Designing a nanobody against Msr8512

The target is the Msr8512 protein from Mesorhizobium: MTDSMLPILRQLHDADGDRARADILLRMPDAVVMTFHPVIDAACHRAGFEAGANFLAVRVSLSLAVRDGKGQPPAELAIVAEQFRIGMAEFSAGAS

The starting nanobody, numbered sequentially like the target: QVQLQESGGGLVQAGGSLRLSCTVSGRTGSSYIMGWFRQAAGKGREFVAAMNSFLNYTYHTDSVKGRFTISKDSAKNTMYLQMNSLKPEDTAVYYCAHIEGYLFSRRPEKYDNWGQGTQVTVSS

All structures and binding effects here are model predictions, and experiments might show something different.

Step 1. The binder's Tyr102 to Trp and Leu103 to Tyr, both in CDR3, are together predicted to be severely damaging. In the starting design, Tyr102 rests against the target's Val80 and Phe84, and Leu103 also meets Phe84. The variant has no reliable placement on the target. Enlarging both neighbours may crowd this hydrophobic patch, and the starting design remains the baseline.

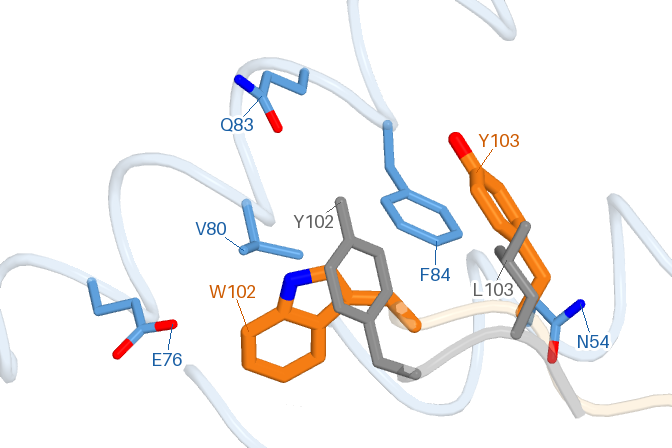
Tyr102 to Trp and Leu103 to Tyr near target Val80 and Phe84, with old side chains gray, new ones orange and target residues blue. Throughout, dashed lines are the polar contacts of just the one model drawn; the text goes by what most predictions agree on, which may be fewer bonds.

Step 2. With Leu55 to Gln in CDR2 and Arg106 to Lys in CDR3, predicted binding is much weaker. Leu55 lies against target Ala57, Val58 and Ser61, while Arg106 leans on target His45 and hydrogen-bonds to Glu50 through its backbone. No dependable complex emerges. Polar glutamine may suit the largely nonpolar surface poorly, though either edit could be responsible.

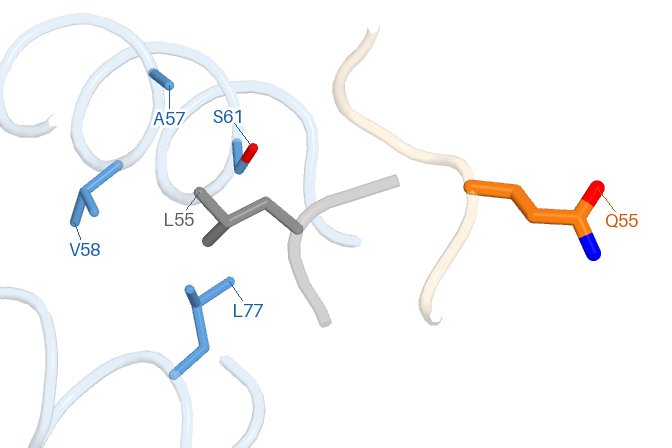
Leu55 to Gln near target Ala57, Val58 and Ser61, with the variant laid onto the earlier pose.

Step 3. Tyr102 to Trp alone underperforms badly in silico. Tyrosine's contacts with target Val80 and Phe84 give way to an uncertain docking. This edit is thus enough to reproduce the result of step 1, perhaps because the larger indole ring does not fit.

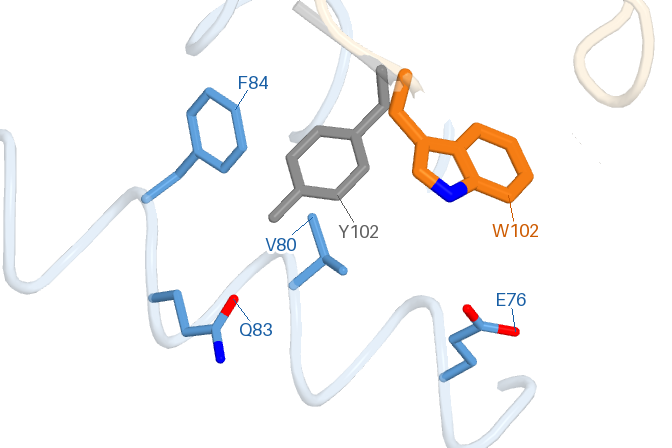
Tyr102 to Trp near target Val80 and Phe84, overlaid on the earlier pose.

Step 4. Pairing Phe54 to Thr in CDR2 with Arg106 to Gly is predicted to be very harmful. Threonine lacks the ring that covers target Glu76, Leu77 and Val80, and glycine removes the side chain beside His45 while loosening the loop. The variant finds no convincing position, and the two effects cannot be separated.

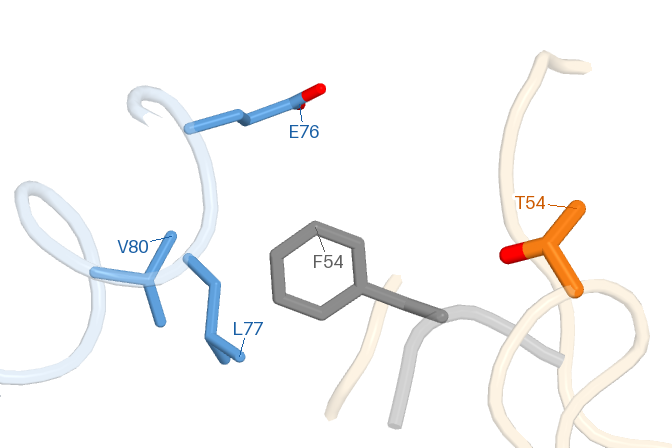
Phe54 to Thr near target Glu76, Leu77 and Val80, overlaid on the earlier pose.

Step 5. Asn52 to Arg in CDR2, with Leu103 to Ala, outperforms the baseline in silico. The binder's Asn52 has no steady partner, whereas the longer arginine hydrogen-bonds to target Asn54 and lies against Ala57. Ala103 gives up Phe84 and only grazes target Asn54. The whole binder shifts: its Phe54 leaves Glu76, Leu77 and Val80, its Leu55 reaches Val60, and its Tyr57 touches and hydrogen-bonds to His37. Arginine's reach is a plausible contributor, but the gain belongs to the pair, and both enter the baseline.

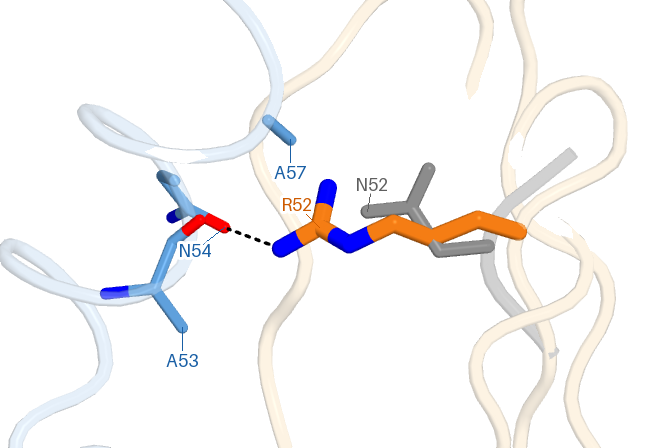
Asn52 to Arg near target Ala53, Asn54 and Ala57, with the old binder laid onto the new pose.

Step 6. Ala103 to Tyr makes predicted binding weaker. Where alanine just brushes target Asn54, the new ring reaches Phe84, but the binder's Tyr102 loses its contact with Val80. In this setting, the adjacent tyrosines may compete for room.

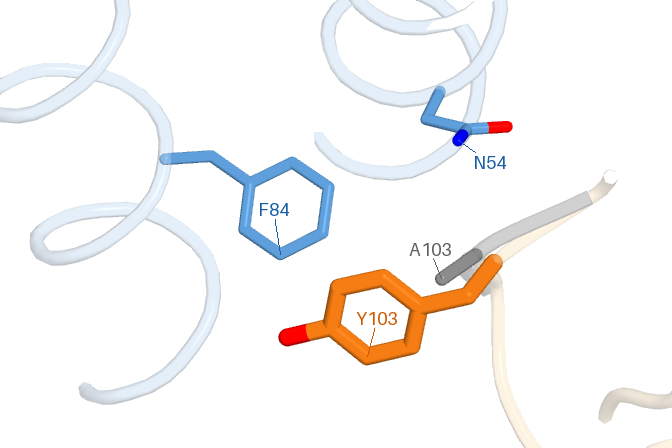
Ala103 to Tyr beside target Asn54 and Phe84.

Step 7. Combining Phe54 to Tyr with Ala103 to Tyr is predicted to be damaging. In the shifted pose, the binder's Phe54 touches target Ser61 and Leu64, and tyrosine keeps only Ser61. Tyr103 again meets Phe84, and the binder's Ser105 gains a hydrogen bond to Glu50. Since Tyr103 alone already underperforms, the effect of the added hydroxyl at position 54 is unclear.

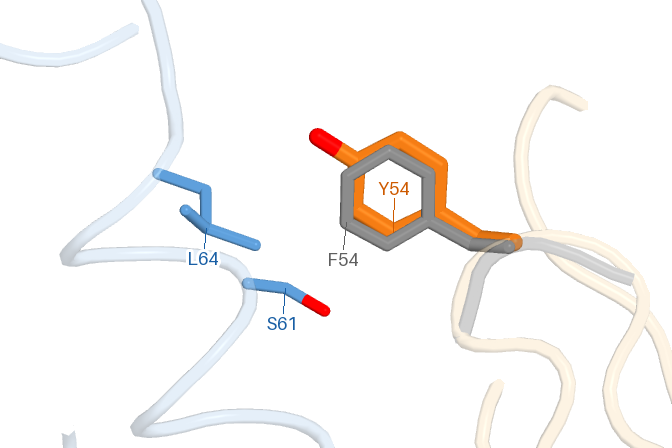
Phe54 to Tyr beside target Ser61 and Leu64.

Step 8. Arg52 to Ser, together with Ser105 to Asn in CDR3, falls far behind the baseline in silico. The model cannot settle on a bound arrangement. Serine is probably too short to replace arginine's contacts with target Asn54 and Ala57. Ser105 only skims Glu50 in this baseline, but a larger residue there could also interfere.

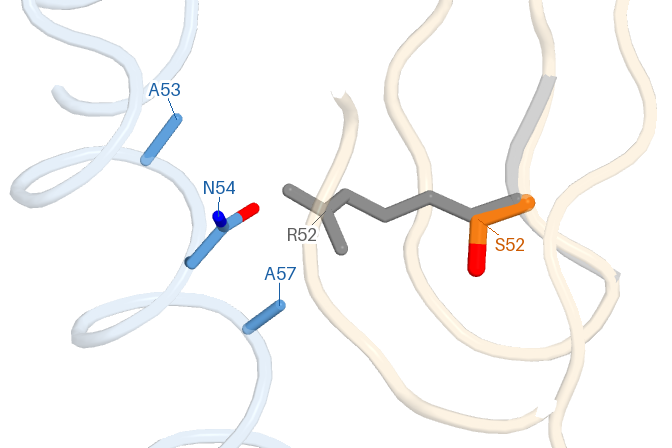
Arg52 to Ser near target Asn54 and Ala57, overlaid on the earlier pose.

Step 9. Predicted binding is far weaker after Leu55 to Val and Tyr59 to Lys, both in CDR2. Leu55 covers target Ala57 and Val60, while Tyr59 hydrogen-bonds to Asp41 and rests against it and His45. The variant's placement is unreliable. Valine has less reach, and lysine, although it could pair with aspartate, lacks a flat ring, so either may matter.

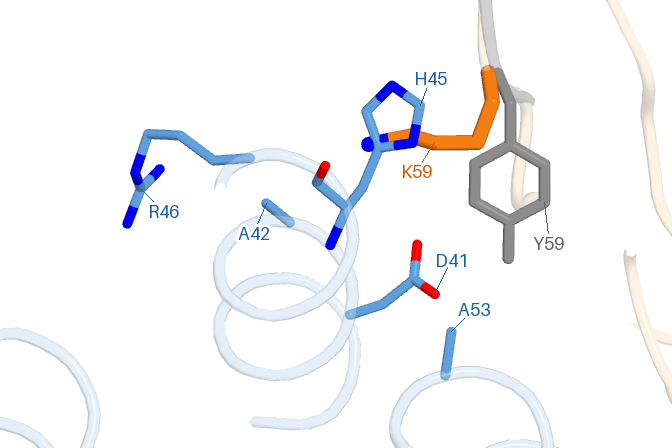
Tyr59 to Lys near target Asp41 and His45, overlaid on the earlier pose.

Step 10. Tyr57 to Phe in CDR2 and Phe104 to Leu in CDR3 are jointly predicted to be advantageous. The binder's Tyr57 hydrogen-bonds to target His37 and touches it and Asp41. Without the hydroxyl, the ring sits among His37, Leu56, Ala57 and Val60, a mostly nonpolar patch that plausibly suits it. Leu104 drops phenylalanine's contact with Glu50 but keeps the backbone hydrogen bond to target Asn54. Elsewhere in the binder, Ser105 gains a hydrogen bond to Glu50, Tyr59 lets go of Asp41, and Tyr102 leaves Ser61. Both edits are carried forward, their separate contributions unknown.

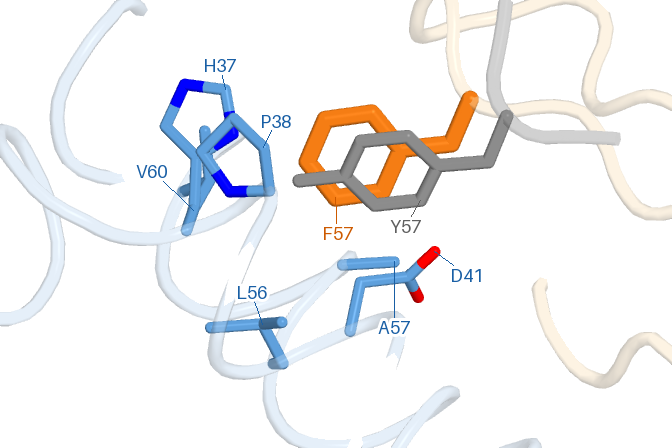
Tyr57 to Phe among target His37, Asp41, Leu56, Ala57 and Val60.

Step 11. Ala103 to Tyr, made on this baseline, gives stronger predicted binding and is kept. Alanine scarcely reaches target Asn54, but tyrosine nestles against Glu50, Ala51, Asn54 and Phe84, hydrogen-bonding to Glu50 and the backbone of Ala51. The binder's Tyr102 adds a contact with Glu76, while Arg106 loses some packing against Glu50. The same edit underperforms in step 6, so the intervening changes at positions 57 and 104 apparently let it fit. Perhaps the smaller Leu104 leaves room near Glu50.

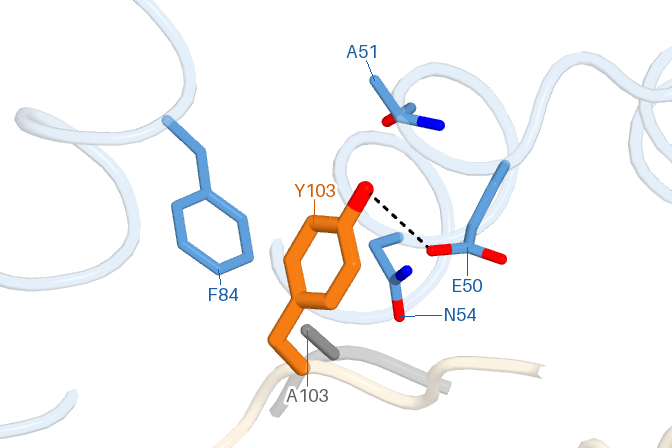
Ala103 to Tyr among target Glu50, Ala51, Asn54 and Phe84.

Step 12. Reverting Arg52 to Asn is predicted to be highly damaging. Arginine bonds to target Asn54 and lies along Ala57, and without it no trustworthy complex forms in the model. This single edit shows that the current design depends on Arg52, probably for its length and hydrogen-bond donors.

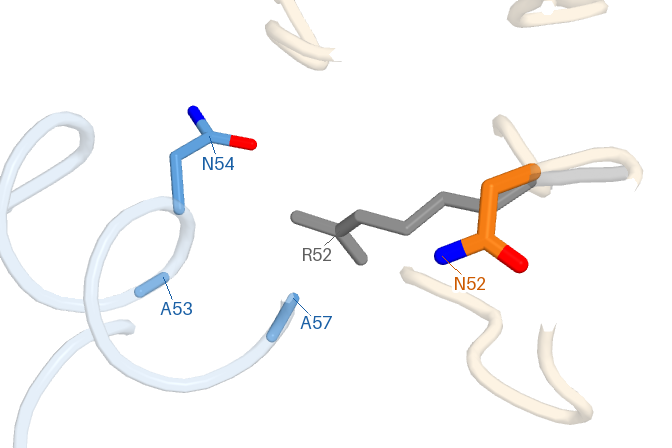
Arg52 to Asn near target Asn54 and Ala57, overlaid on the earlier pose.

Step 13. Phe54 to Met underperforms by a wide margin in silico. The binder's phenylalanine now only brushes target Ser61, and methionine has no steady partner. That small difference hardly explains the outcome. However, the binder's Phe57 also loses Leu56, and Arg106 loses its salt bridge with Glu50, so the ring may support the interface indirectly.

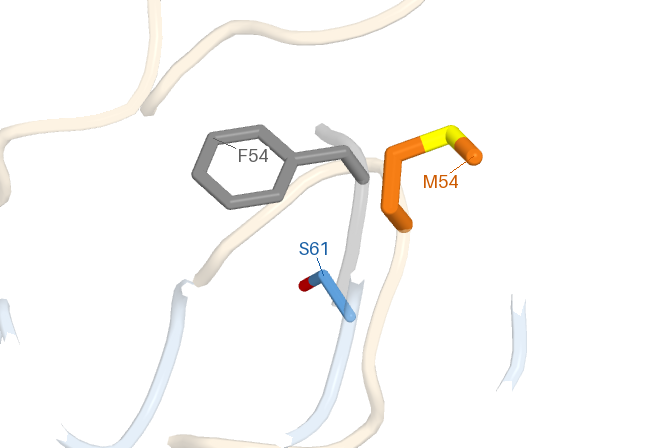
Phe54 to Met beside target Ser61.

Step 14. Ser105 to Ala leaves predicted binding much weaker. Removing the hydroxyl ends the hydrogen bond to target Glu50, which alanine only grazes. The binder's Arg106 trades its Glu50 salt bridge for a hydrogen bond to His45, and Tyr102 loses Glu76, while Leu55 gains Ser61. Serine seems to help organize the polar contacts around Glu50.

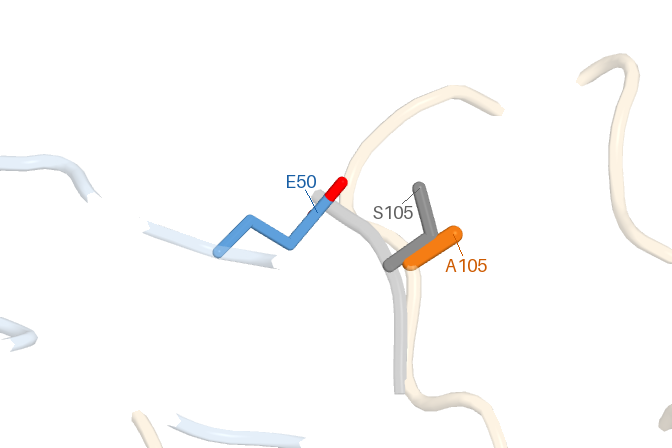
Ser105 to Ala beside target Glu50.

Step 15. Arg52 to His with Phe57 to Ser is predicted to be severely harmful. Histidine has less reach toward target Asn54, and serine cannot cover His37, Leu56, Ala57 and Val60 as phenylalanine does. The variant lacks a credible docking, and either loss could account for that.

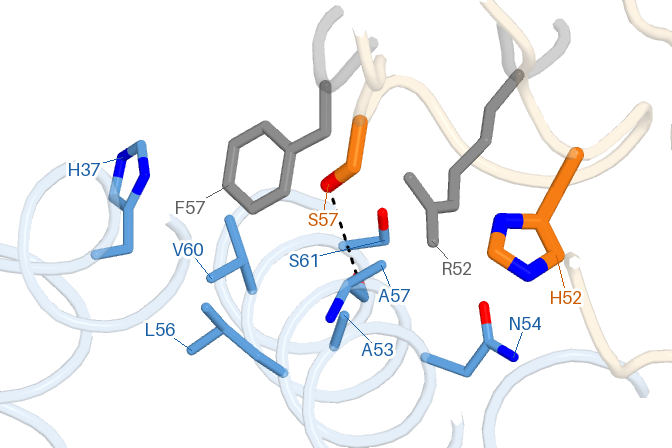
Arg52 to His and Phe57 to Ser near target His37, Asn54, Leu56, Ala57 and Val60.

Step 16. Ser105 to Pro greatly underperforms the baseline in silico. Proline makes only glancing contact with target Glu50 and cannot donate a hydrogen bond, while the binder's Leu55 moves from Val60 to Ser61. Proline's rigidity may add to the cost, but the lost bond is what it shares with alanine.

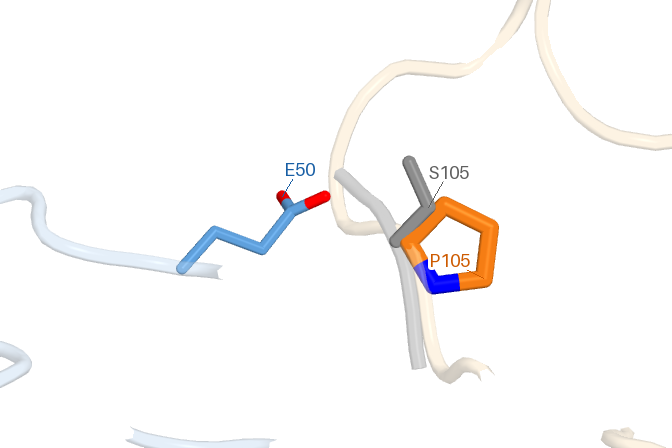
Ser105 to Pro beside target Glu50.

Step 17. With Tyr102 to Gln, predicted binding is far weaker. Tyrosine now spans target Val58, Glu76, Leu77, Val80 and Phe84, whereas the glutamine variant cannot be placed with confidence. Alongside the tryptophan result, this suggests that the site needs an aromatic ring of about tyrosine's size.

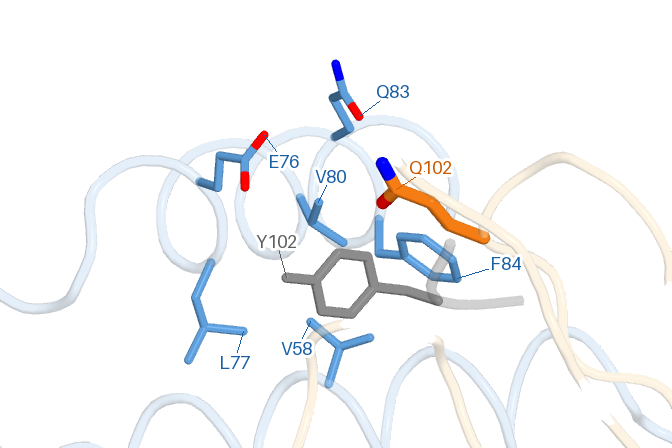
Tyr102 to Gln near target Val58, Glu76, Leu77, Val80 and Phe84, overlaid on the earlier pose.

The best design comes from step 11 and carries Asn52 to Arg, Tyr57 to Phe, Leu103 to Tyr and Phe104 to Leu. It far outperforms the starting design in silico, and its interface is predicted with confidence.

Its sequence is: QVQLQESGGGLVQAGGSLRLSCTVSGRTGSSYIMGWFRQAAGKGREFVAAMRSFLNFTYHTDSVKGRFTISKDSAKNTMYLQMNSLKPEDTAVYYCAHIEGYYLSRRPEKYDNWGQGTQVTVSS

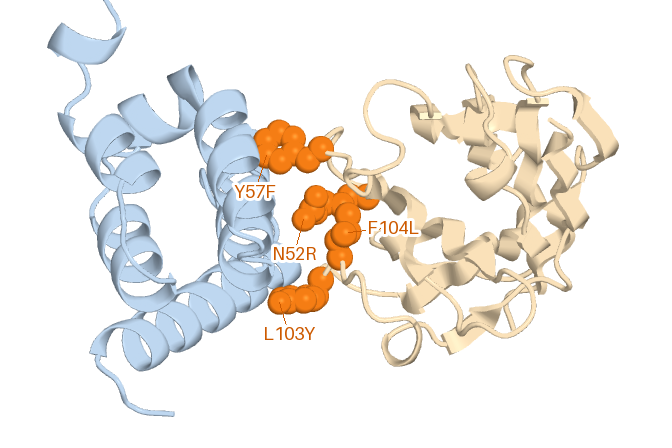
The final complex, with the target pale blue, the binder pale orange and side chains that differ from the start as orange spheres.

For this target, the predictions favor hydrophobic coverage of its helices, anchored by polar contacts to its Glu50 and Asn54. In the binder's CDR2, that means a long hydrogen-bond donor, Arg52, reaching target Asn54, and nonpolar Leu55 and Phe57 over the patch around target Ala57 and Val60. Tyr59 lies against His45, and the binder's Phe54 appears worth keeping despite little direct contact.

In CDR3, the predictions favor Tyr102 on the hydrophobic surface around target Val80 and Phe84. Tyr103 adds both a ring and a hydroxyl between Phe84 and Glu50, but helps only once Phe57 and Leu104 are present. The backbone of Leu104 bonds to target Asn54, while Ser105's small hydroxyl and Arg106's positive charge engage Glu50.

The clearest things to avoid are shortening Arg52, putting Met at binder position 54, replacing Tyr102 with Trp or Gln, and removing the hydroxyl of Ser105. The case for Leu55, Tyr59 and Arg106 is less certain, since each is changed only alongside another edit.